Designing an antibody Fv against a bacterial acyl dehydratase

An arginine on a loop of the target, a bacterial acyl dehydratase, is the landmark of this site: in the starting design, two light-chain loops meet around it. Every statement here about structure or binding comes from computation rather than measurement.

Target sequence: MNTATANRQLKVGDALPGFTRSCDEIQLFLYNAVLYNAHRIHFDYPYARDVEGYPGLVVAGPLLGDWLHQCVEEWLDGEGELARISYSNRGAAYVGDALHVGGEVTAVNEDAGTAALVLWVRNDDGATLVPGEATVQLGGGLRP

Starting design: VH: EVQLVESGGGLVQPGGSLRLSCAASGFPFSSGRMHWVRQAPGKGLEWVGWIRTRYDETDYADSVKGRFTISADTSKNTAYLQMNSLRAEDTAVYYCARVVFDPTYWGQGTLVTVSS VL: DIQMTQSPSSLSASVGDRVTITCRASQDIFFLLAWYQQKPGKAPKLLIYSAALLQSGVPSRFSGSGSGTDFTLTISSLQPEDFATYYCQQDVSFHLTFGQGTKVEIK

The predicted pose of the binder on its target:
Amino acid sequence: MNTATANRQLKVGDALPGFTRSCDEIQLFLYNAVLYNAHRIHFDYPYARDVEGYPGLVVAGPLLGDWLHQCVEEWLDGEGELARISYSNRGAAYVGDALHVGGEVTAVNEDAGTAALVLWVRNDDGATLVPGEATVQLGGGLRP
Amino acid sequence: EVQLVESGGGLVQPGGSLRLSCAASGFPFSSGRMHWVRQAPGKGLEWVGWIRTRYDETDYADSVKGRFTISADTSKNTAYLQMNSLRAEDTAVYYCARVVFDPTYWGQGTLVTVSS
Amino acid sequence: DIQMTQSPSSLSASVGDRVTITCRASQDIFFLLAWYQQKPGKAPKLLIYSAALLQSGVPSRFSGSGSGTDFTLTISSLQPEDFATYYCQQDVSFHLTFGQGTKVEIK
């Protein structure tokens, strides 16, 4: 047996590689234009500050979710499938923030070939802005 | 090395005031939240409030709102809990705790006794 | 606010026993749950974070599970140093709330 990917040796506590992202106001504008998301908190700083009370332009929640998907898919590297993902936007992320995307394995089911993950988007203030959870179906091993 | 050291506890009469300090070292003080958590003798842990040191933003438990004020001095890496209109039920060990990510750091606690 | 209900409030056990403590949240807290151990006169010590992840230096006999509203702390084989009070805690709203505690006593 024993190819490098044939039998992943996952354990609870294993960290996903993760990455750091940010966006500027131009990237956010274009992203929201594709989504037809015209909420002023994403492009109108006086409105975001004076009406909604935010210290900056708010990064679109779907973009943060996209980064969580990317984090899992890059970790899988074609060796399994993302079976389920969910997340909640509990705090705002702002244009210019350095946003740390990552995750850790919380359970492994060898018989089912699955693993459970917690995922996050965090800022430099240490807040978990987007808690997420995922289940992956692992490939490899003794597949028929 | 992360350290949180509370001070300022003592005996105070009902209706009195007391100011607690939490001196912090070994981490960037201007990131994350500093919490105050208390524990009455023989009882469980009760959250009191937090300060978000970067933005000087605060929030409080309903039981202390209007009577307690949390502040911070970033030049001294110190958070404060100003306690006014103290009541017997405020008697507790008061901890400061720092939460940035899941690892939470706790101070050793300082005892406040509110008694006639 | 989010209420955290622990069960049982106390238990007696012998060295070597398997001990299970439960914590229920009044609403969905995702995986944002921590377990603490506290001995008399000491500050709480973090054991488990993110519901299931062991803090560095914590023995592997401790484990956590659950997500959403129902969570469990398990000690697979109780040791003399494990007699303490255990608390669950959530920080979804940053209004931290704690379970009322579970005192584990020597039988």

That arginine is target R90. Binder residues are labelled heavy or light and numbered sequentially along each chain. Each trial makes one or two swaps in the parent sequence, the best design up to that point.

Trial 1. Heavy Y55, in CDR-H2, only grazes target D125. What does heavy Y55R do? Prediction: Predicted binding is improved, and the swap enters the parent sequence. The arginine also just brushes D125, so the contacts do not explain the gain, though a positive charge near an aspartate may help.

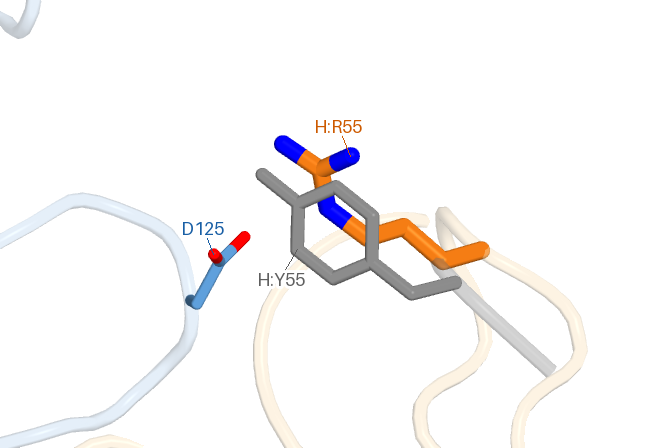
Heavy Y55R beside target D125, with the old side chain in gray, the new one in orange and the target in blue. Dashes in these pictures mark polar contacts in a single prediction; only those that persist from model to model count as bonds in the text.

Trial 2. Light F30, in CDR-L1, rests against target S88 and P131, and light L53, in CDR-L2, against target E104 and T106. How do light F30I and L53V fare together? Prediction: The variant is a far poorer predicted binder and is dropped. It has no reliable placement on the target. Both side chains shrink, which may loosen the packing, but their effects cannot be separated.

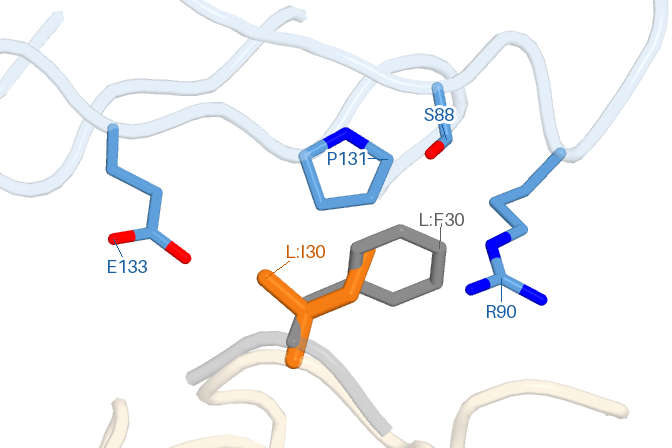
Light F30I with target S88, R90, P131 and E133.

Trial 3. Heavy F101, in CDR-H3, lies against target R122 and G126, while light V92, in CDR-L3, hardly reaches target R90. What follows from heavy F101N with light V92F? Prediction: The pair is predicted to boost binding, and both swaps are kept. Heavy N101 leans on R122 and forms a backbone hydrogen bond with it. Light F92 covers target S88, R90 and P131, with a backbone hydrogen bond to R90. Among other shifts, heavy D102 gains a salt bridge with R122, while light S67 loses its hydrogen bond to target E133. Polar pairing, broader packing or both could account for the gain.

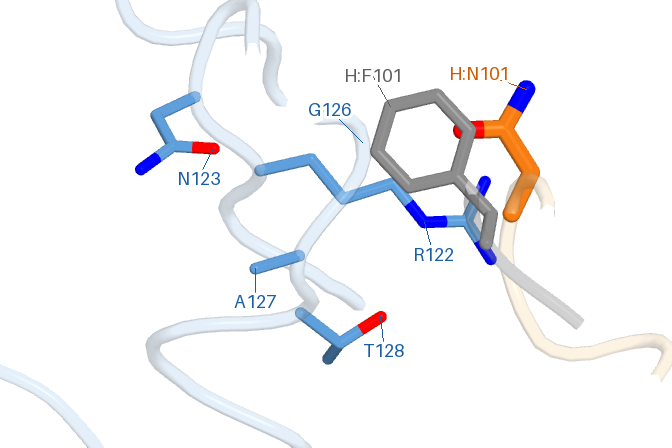
Heavy F101N with target R122, G126 and T128.

Trial 4. Light F30 now spans target S86, Y87, S88, P131 and E133, and light L53 still meets target E104 and T106. What about light F30Y with L53E? Prediction: Predicted affinity is much lower, so the parent sequence stands. No dependable binding arrangement emerges. Repulsion between the new glutamate and target E104 is plausible, though this trial does not isolate it.

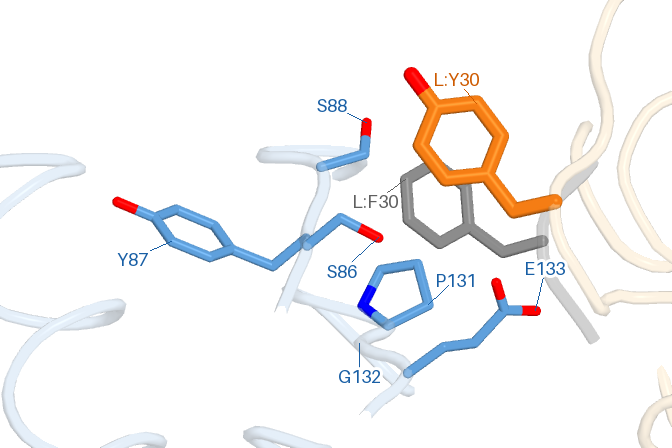
Light F30Y laid onto the parent sequence's pose, with target S86 to S88 and P131 to E133.

Trial 5. Light F94, in CDR-L3, sits against target R90. How does light F94E compare? Prediction: Predicted binding is reduced, and the phenylalanine stays. The glutamate finds no stable contact, and light D91 loses its salt bridge with R90. An aromatic ring apparently serves this arginine better than an additional acid does.

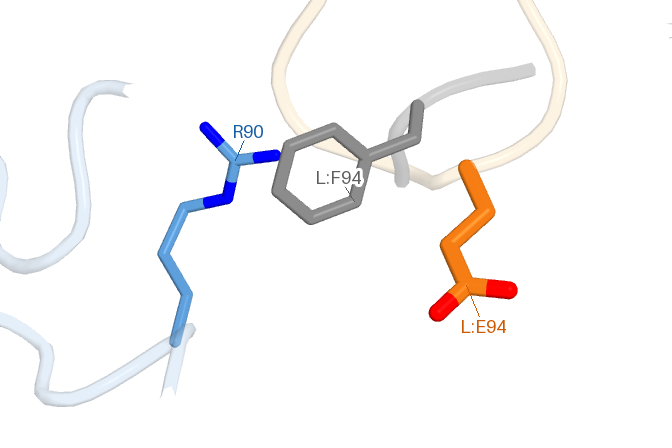
Light F94E beside target R90.

Trial 6. Light F31, in CDR-L1, covers target V118, P131 and G132, with a backbone hydrogen bond to E133. Light F92 contacts target S88, R90 and P131. What happens with light F31L and F92L? Prediction: The swaps are predicted to diminish binding sharply, and neither is kept. The modelled complex is too uncertain to show new contacts. Leucine is hydrophobic too, so one or both positions may need the broad face of a ring.

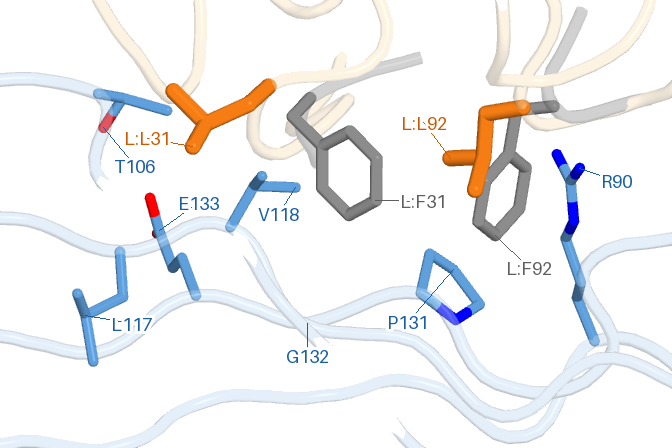
Light F31L and F92L with target R90, V118 and P131 to E133.

Trial 7. Heavy G32, in CDR-H1, skims target D125, and light F30 lies across target S86 to S88, P131 and E133. What comes of heavy G32K with light F30R? Prediction: Predicted binding is greatly reduced, leaving the parent sequence as it is. Although both new positive charges replace residues near target acids, the variant settles into no convincing pose. Either long side chain may lack room.

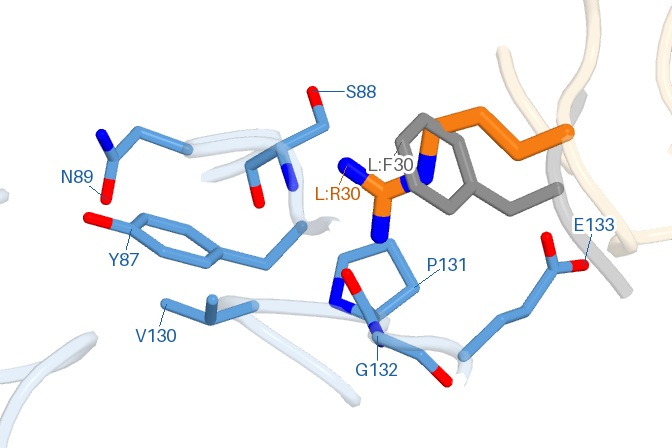
Light F30R laid onto the parent sequence's pose, with target Y87 to N89 and V130 to E133.

Trial 8. With light F30 on that same patch around target S88 and P131, what does light F30Y do alone? Prediction: This is a poorer predicted binder, and it is set aside. The tyrosine retains the packing, reaches target G132 and hydrogen bonds to the backbone of target Y87. However, light F31 loses its backbone hydrogen bond to target E133. Fitting the hydroxyl may cost more than its contacts return. The larger drop in trial 4 suggests that light L53E does additional harm.

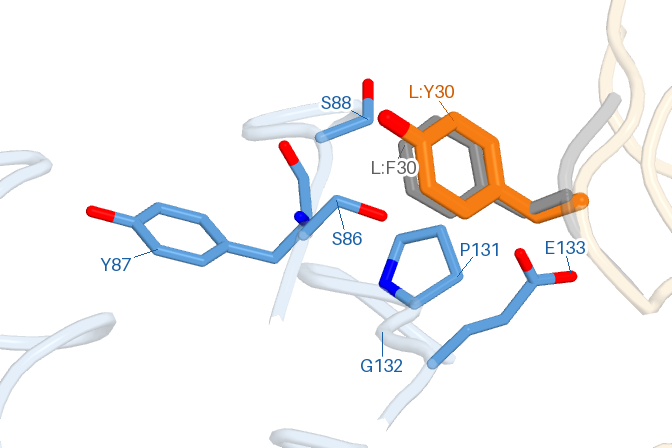
Light F30Y with target S86 to S88 and P131 to E133.

Trial 9. Light L32, in CDR-L1, nestles against target R90 and P131. What is the effect of light L32F? Prediction: Predicted affinity is far lower, and the leucine remains. The Fv cannot be placed with confidence, possibly because the rigid ring is too large for the space.

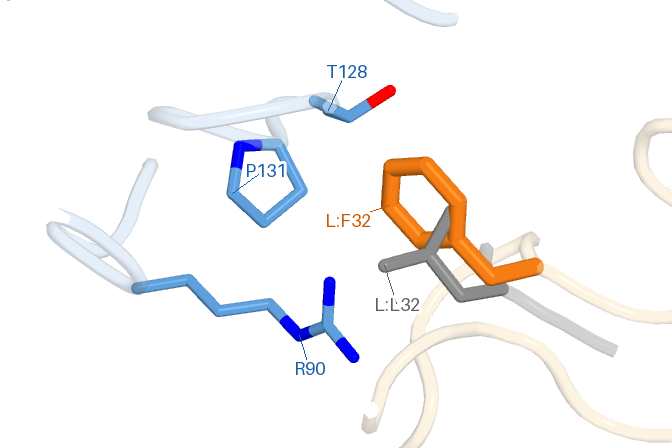
Light L32F with target R90, T128 and P131.

Trial 10. Light F30 still touches target S86 to S88, P131 and E133. How does light F30V fare? Prediction: The swap yields a better predicted binder, which becomes the parent sequence. Valine contacts just target P131, G132 and E133. Light S67, in the framework, regains its hydrogen bond to E133, while light F31 loses its own. That loss also occurs in trial 8, so it cannot alone explain either result. A compact side chain may let the light chain seat more comfortably on this strand.

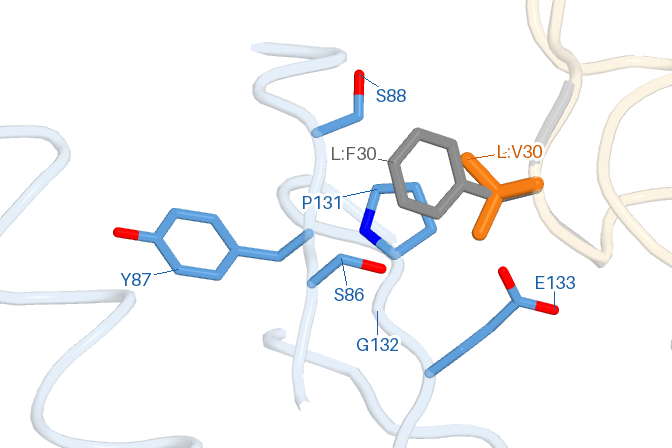
Light F30V with target S86 to S88 and P131 to E133.

Trial 11. Heavy V100, in CDR-H3, makes marginal contact with target G126, and light S93, in CDR-L3, has no consistent partner. What do heavy V100Y and light S93D do together? Prediction: Predicted affinity is higher, and both swaps carry forward. The tyrosine lies over target D125 and G126. Heavy S31 gains a hydrogen bond to D125, heavy R98 one to its backbone, and heavy N101 a backbone hydrogen bond to target R122. Light F92 slips off target P131, and light D93 makes no lasting contact. This suggests better seating on the D125 loop, but neither swap is tested alone.

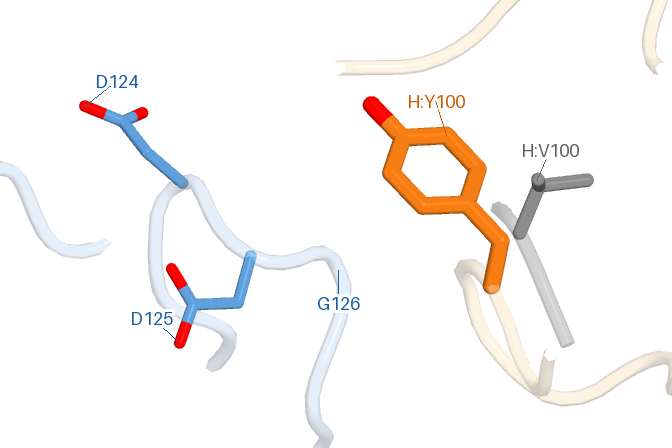
Heavy V100Y with target D124, D125 and G126.

Trial 12. Heavy S31, in CDR-H1, touches target D125 and hydrogen bonds to it. What does heavy S31G do? Prediction: Predicted binding is essentially unchanged, and the parent sequence keeps its serine. Glycine scarcely reaches D125. The hydrogen bond seems dispensable, perhaps because other heavy-chain residues also hold that aspartate.

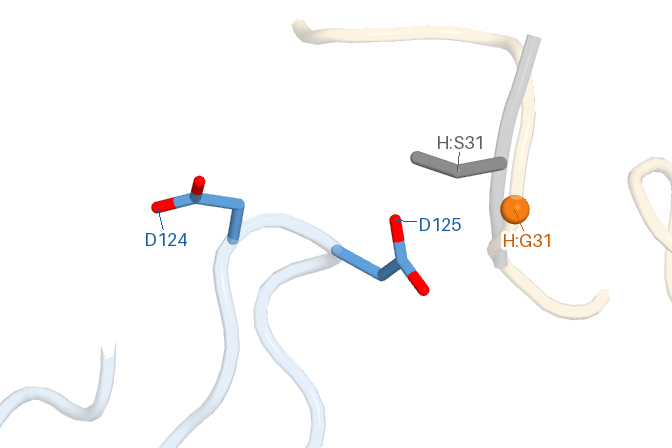
Heavy S31G beside target D124 and D125.

Trial 13. Heavy D102, in CDR-H3, forms a salt bridge with target R122 and a hydrogen bond to T128. Light F92 presses on target S88 and R90, with a backbone hydrogen bond to the latter. What results from heavy D102L with light F92R? Prediction: The pair is predicted to diminish binding greatly and is discarded. The leucine has no stable contact, and the arginine only brushes R90. The Fv shifts, parting heavy R55 from target P55 and breaking the hydrogen bonds from heavy S31 and R98 to target D125. The lost salt bridge, a like charge beside R90, or both may be responsible.

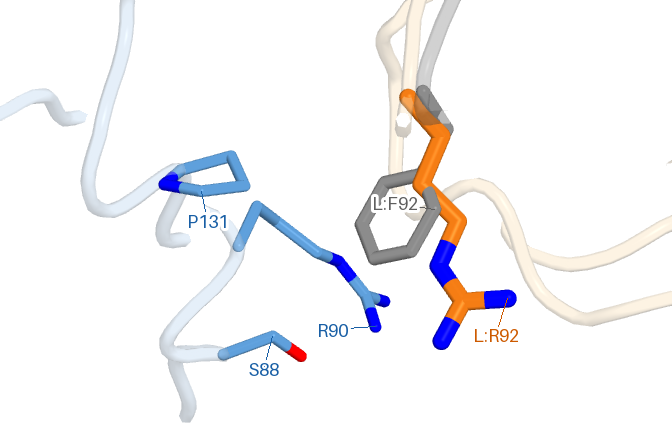
Light F92R with target S88, R90 and P131.

Trial 14. Light L53 rests on target E104 and T106, and light F94 on target R90. How do light L53H and F94E fare? Prediction: The result is a much poorer predicted binder, so neither swap is adopted. No trustworthy pose is available to explain it. Light F94E alone costs less in an earlier parent sequence, which hints that the histidine adds to the loss.

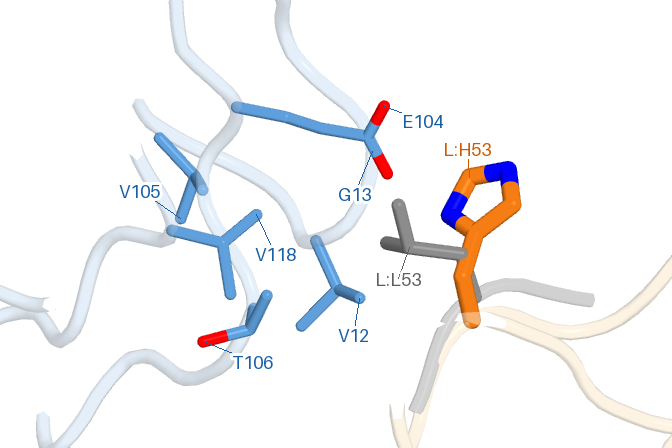
Light L53H with target V12, G13, E104 to T106 and V118.

The best design overall comes from trial 11 and is a far better predicted binder than the start. It carries heavy Y55R, V100Y and F101N with light F30V, V92F and S93D, and its interface is modelled with confidence.

Final design: VH: EVQLVESGGGLVQPGGSLRLSCAASGFPFSSGRMHWVRQAPGKGLEWVGWIRTRRDETDYADSVKGRFTISADTSKNTAYLQMNSLRAEDTAVYYCARVYNDPTYWGQGTLVTVSS VL: DIQMTQSPSSLSASVGDRVTITCRASQDIVFLLAWYQQKPGKAPKLLIYSAALLQSGVPSRFSGSGSGTDFTLTISSLQPEDFATYYCQQDFDFHLTFGQGTKVEIK

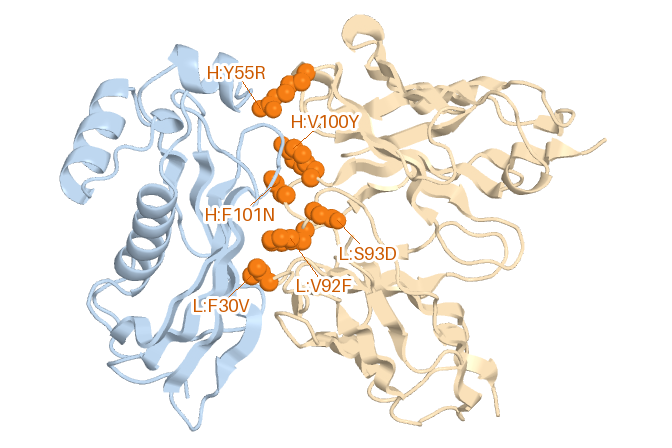
The whole final complex, with the target in pale blue, the binder in pale orange and side chains that differ from the start as orange spheres.

What does this target want from a binder? Around target R90 and P131, the predictions favor hydrophobic side chains of well-matched size: compact valine at light 30, leucine at light 32 and phenylalanine at light 94, with light D91 supplying a salt bridge to R90. Paired swaps also point, less directly, to rings at light 31 and 92 and to leucine at light 53, against target E104 and T106.

Along target R122 to T128, the favored surface is more polar. Heavy N101 and D102 engage R122, while heavy R54, R98 and Y100 surround D125. Heavy R55 reaches target P55 and Y94, and heavy 31 tolerates glycine. The predictions argue against tyrosine at light 30, phenylalanine at light 32 and glutamate at light 94. They also counsel caution with polar replacements at light 53, and with giving up heavy D102 and light F92 together.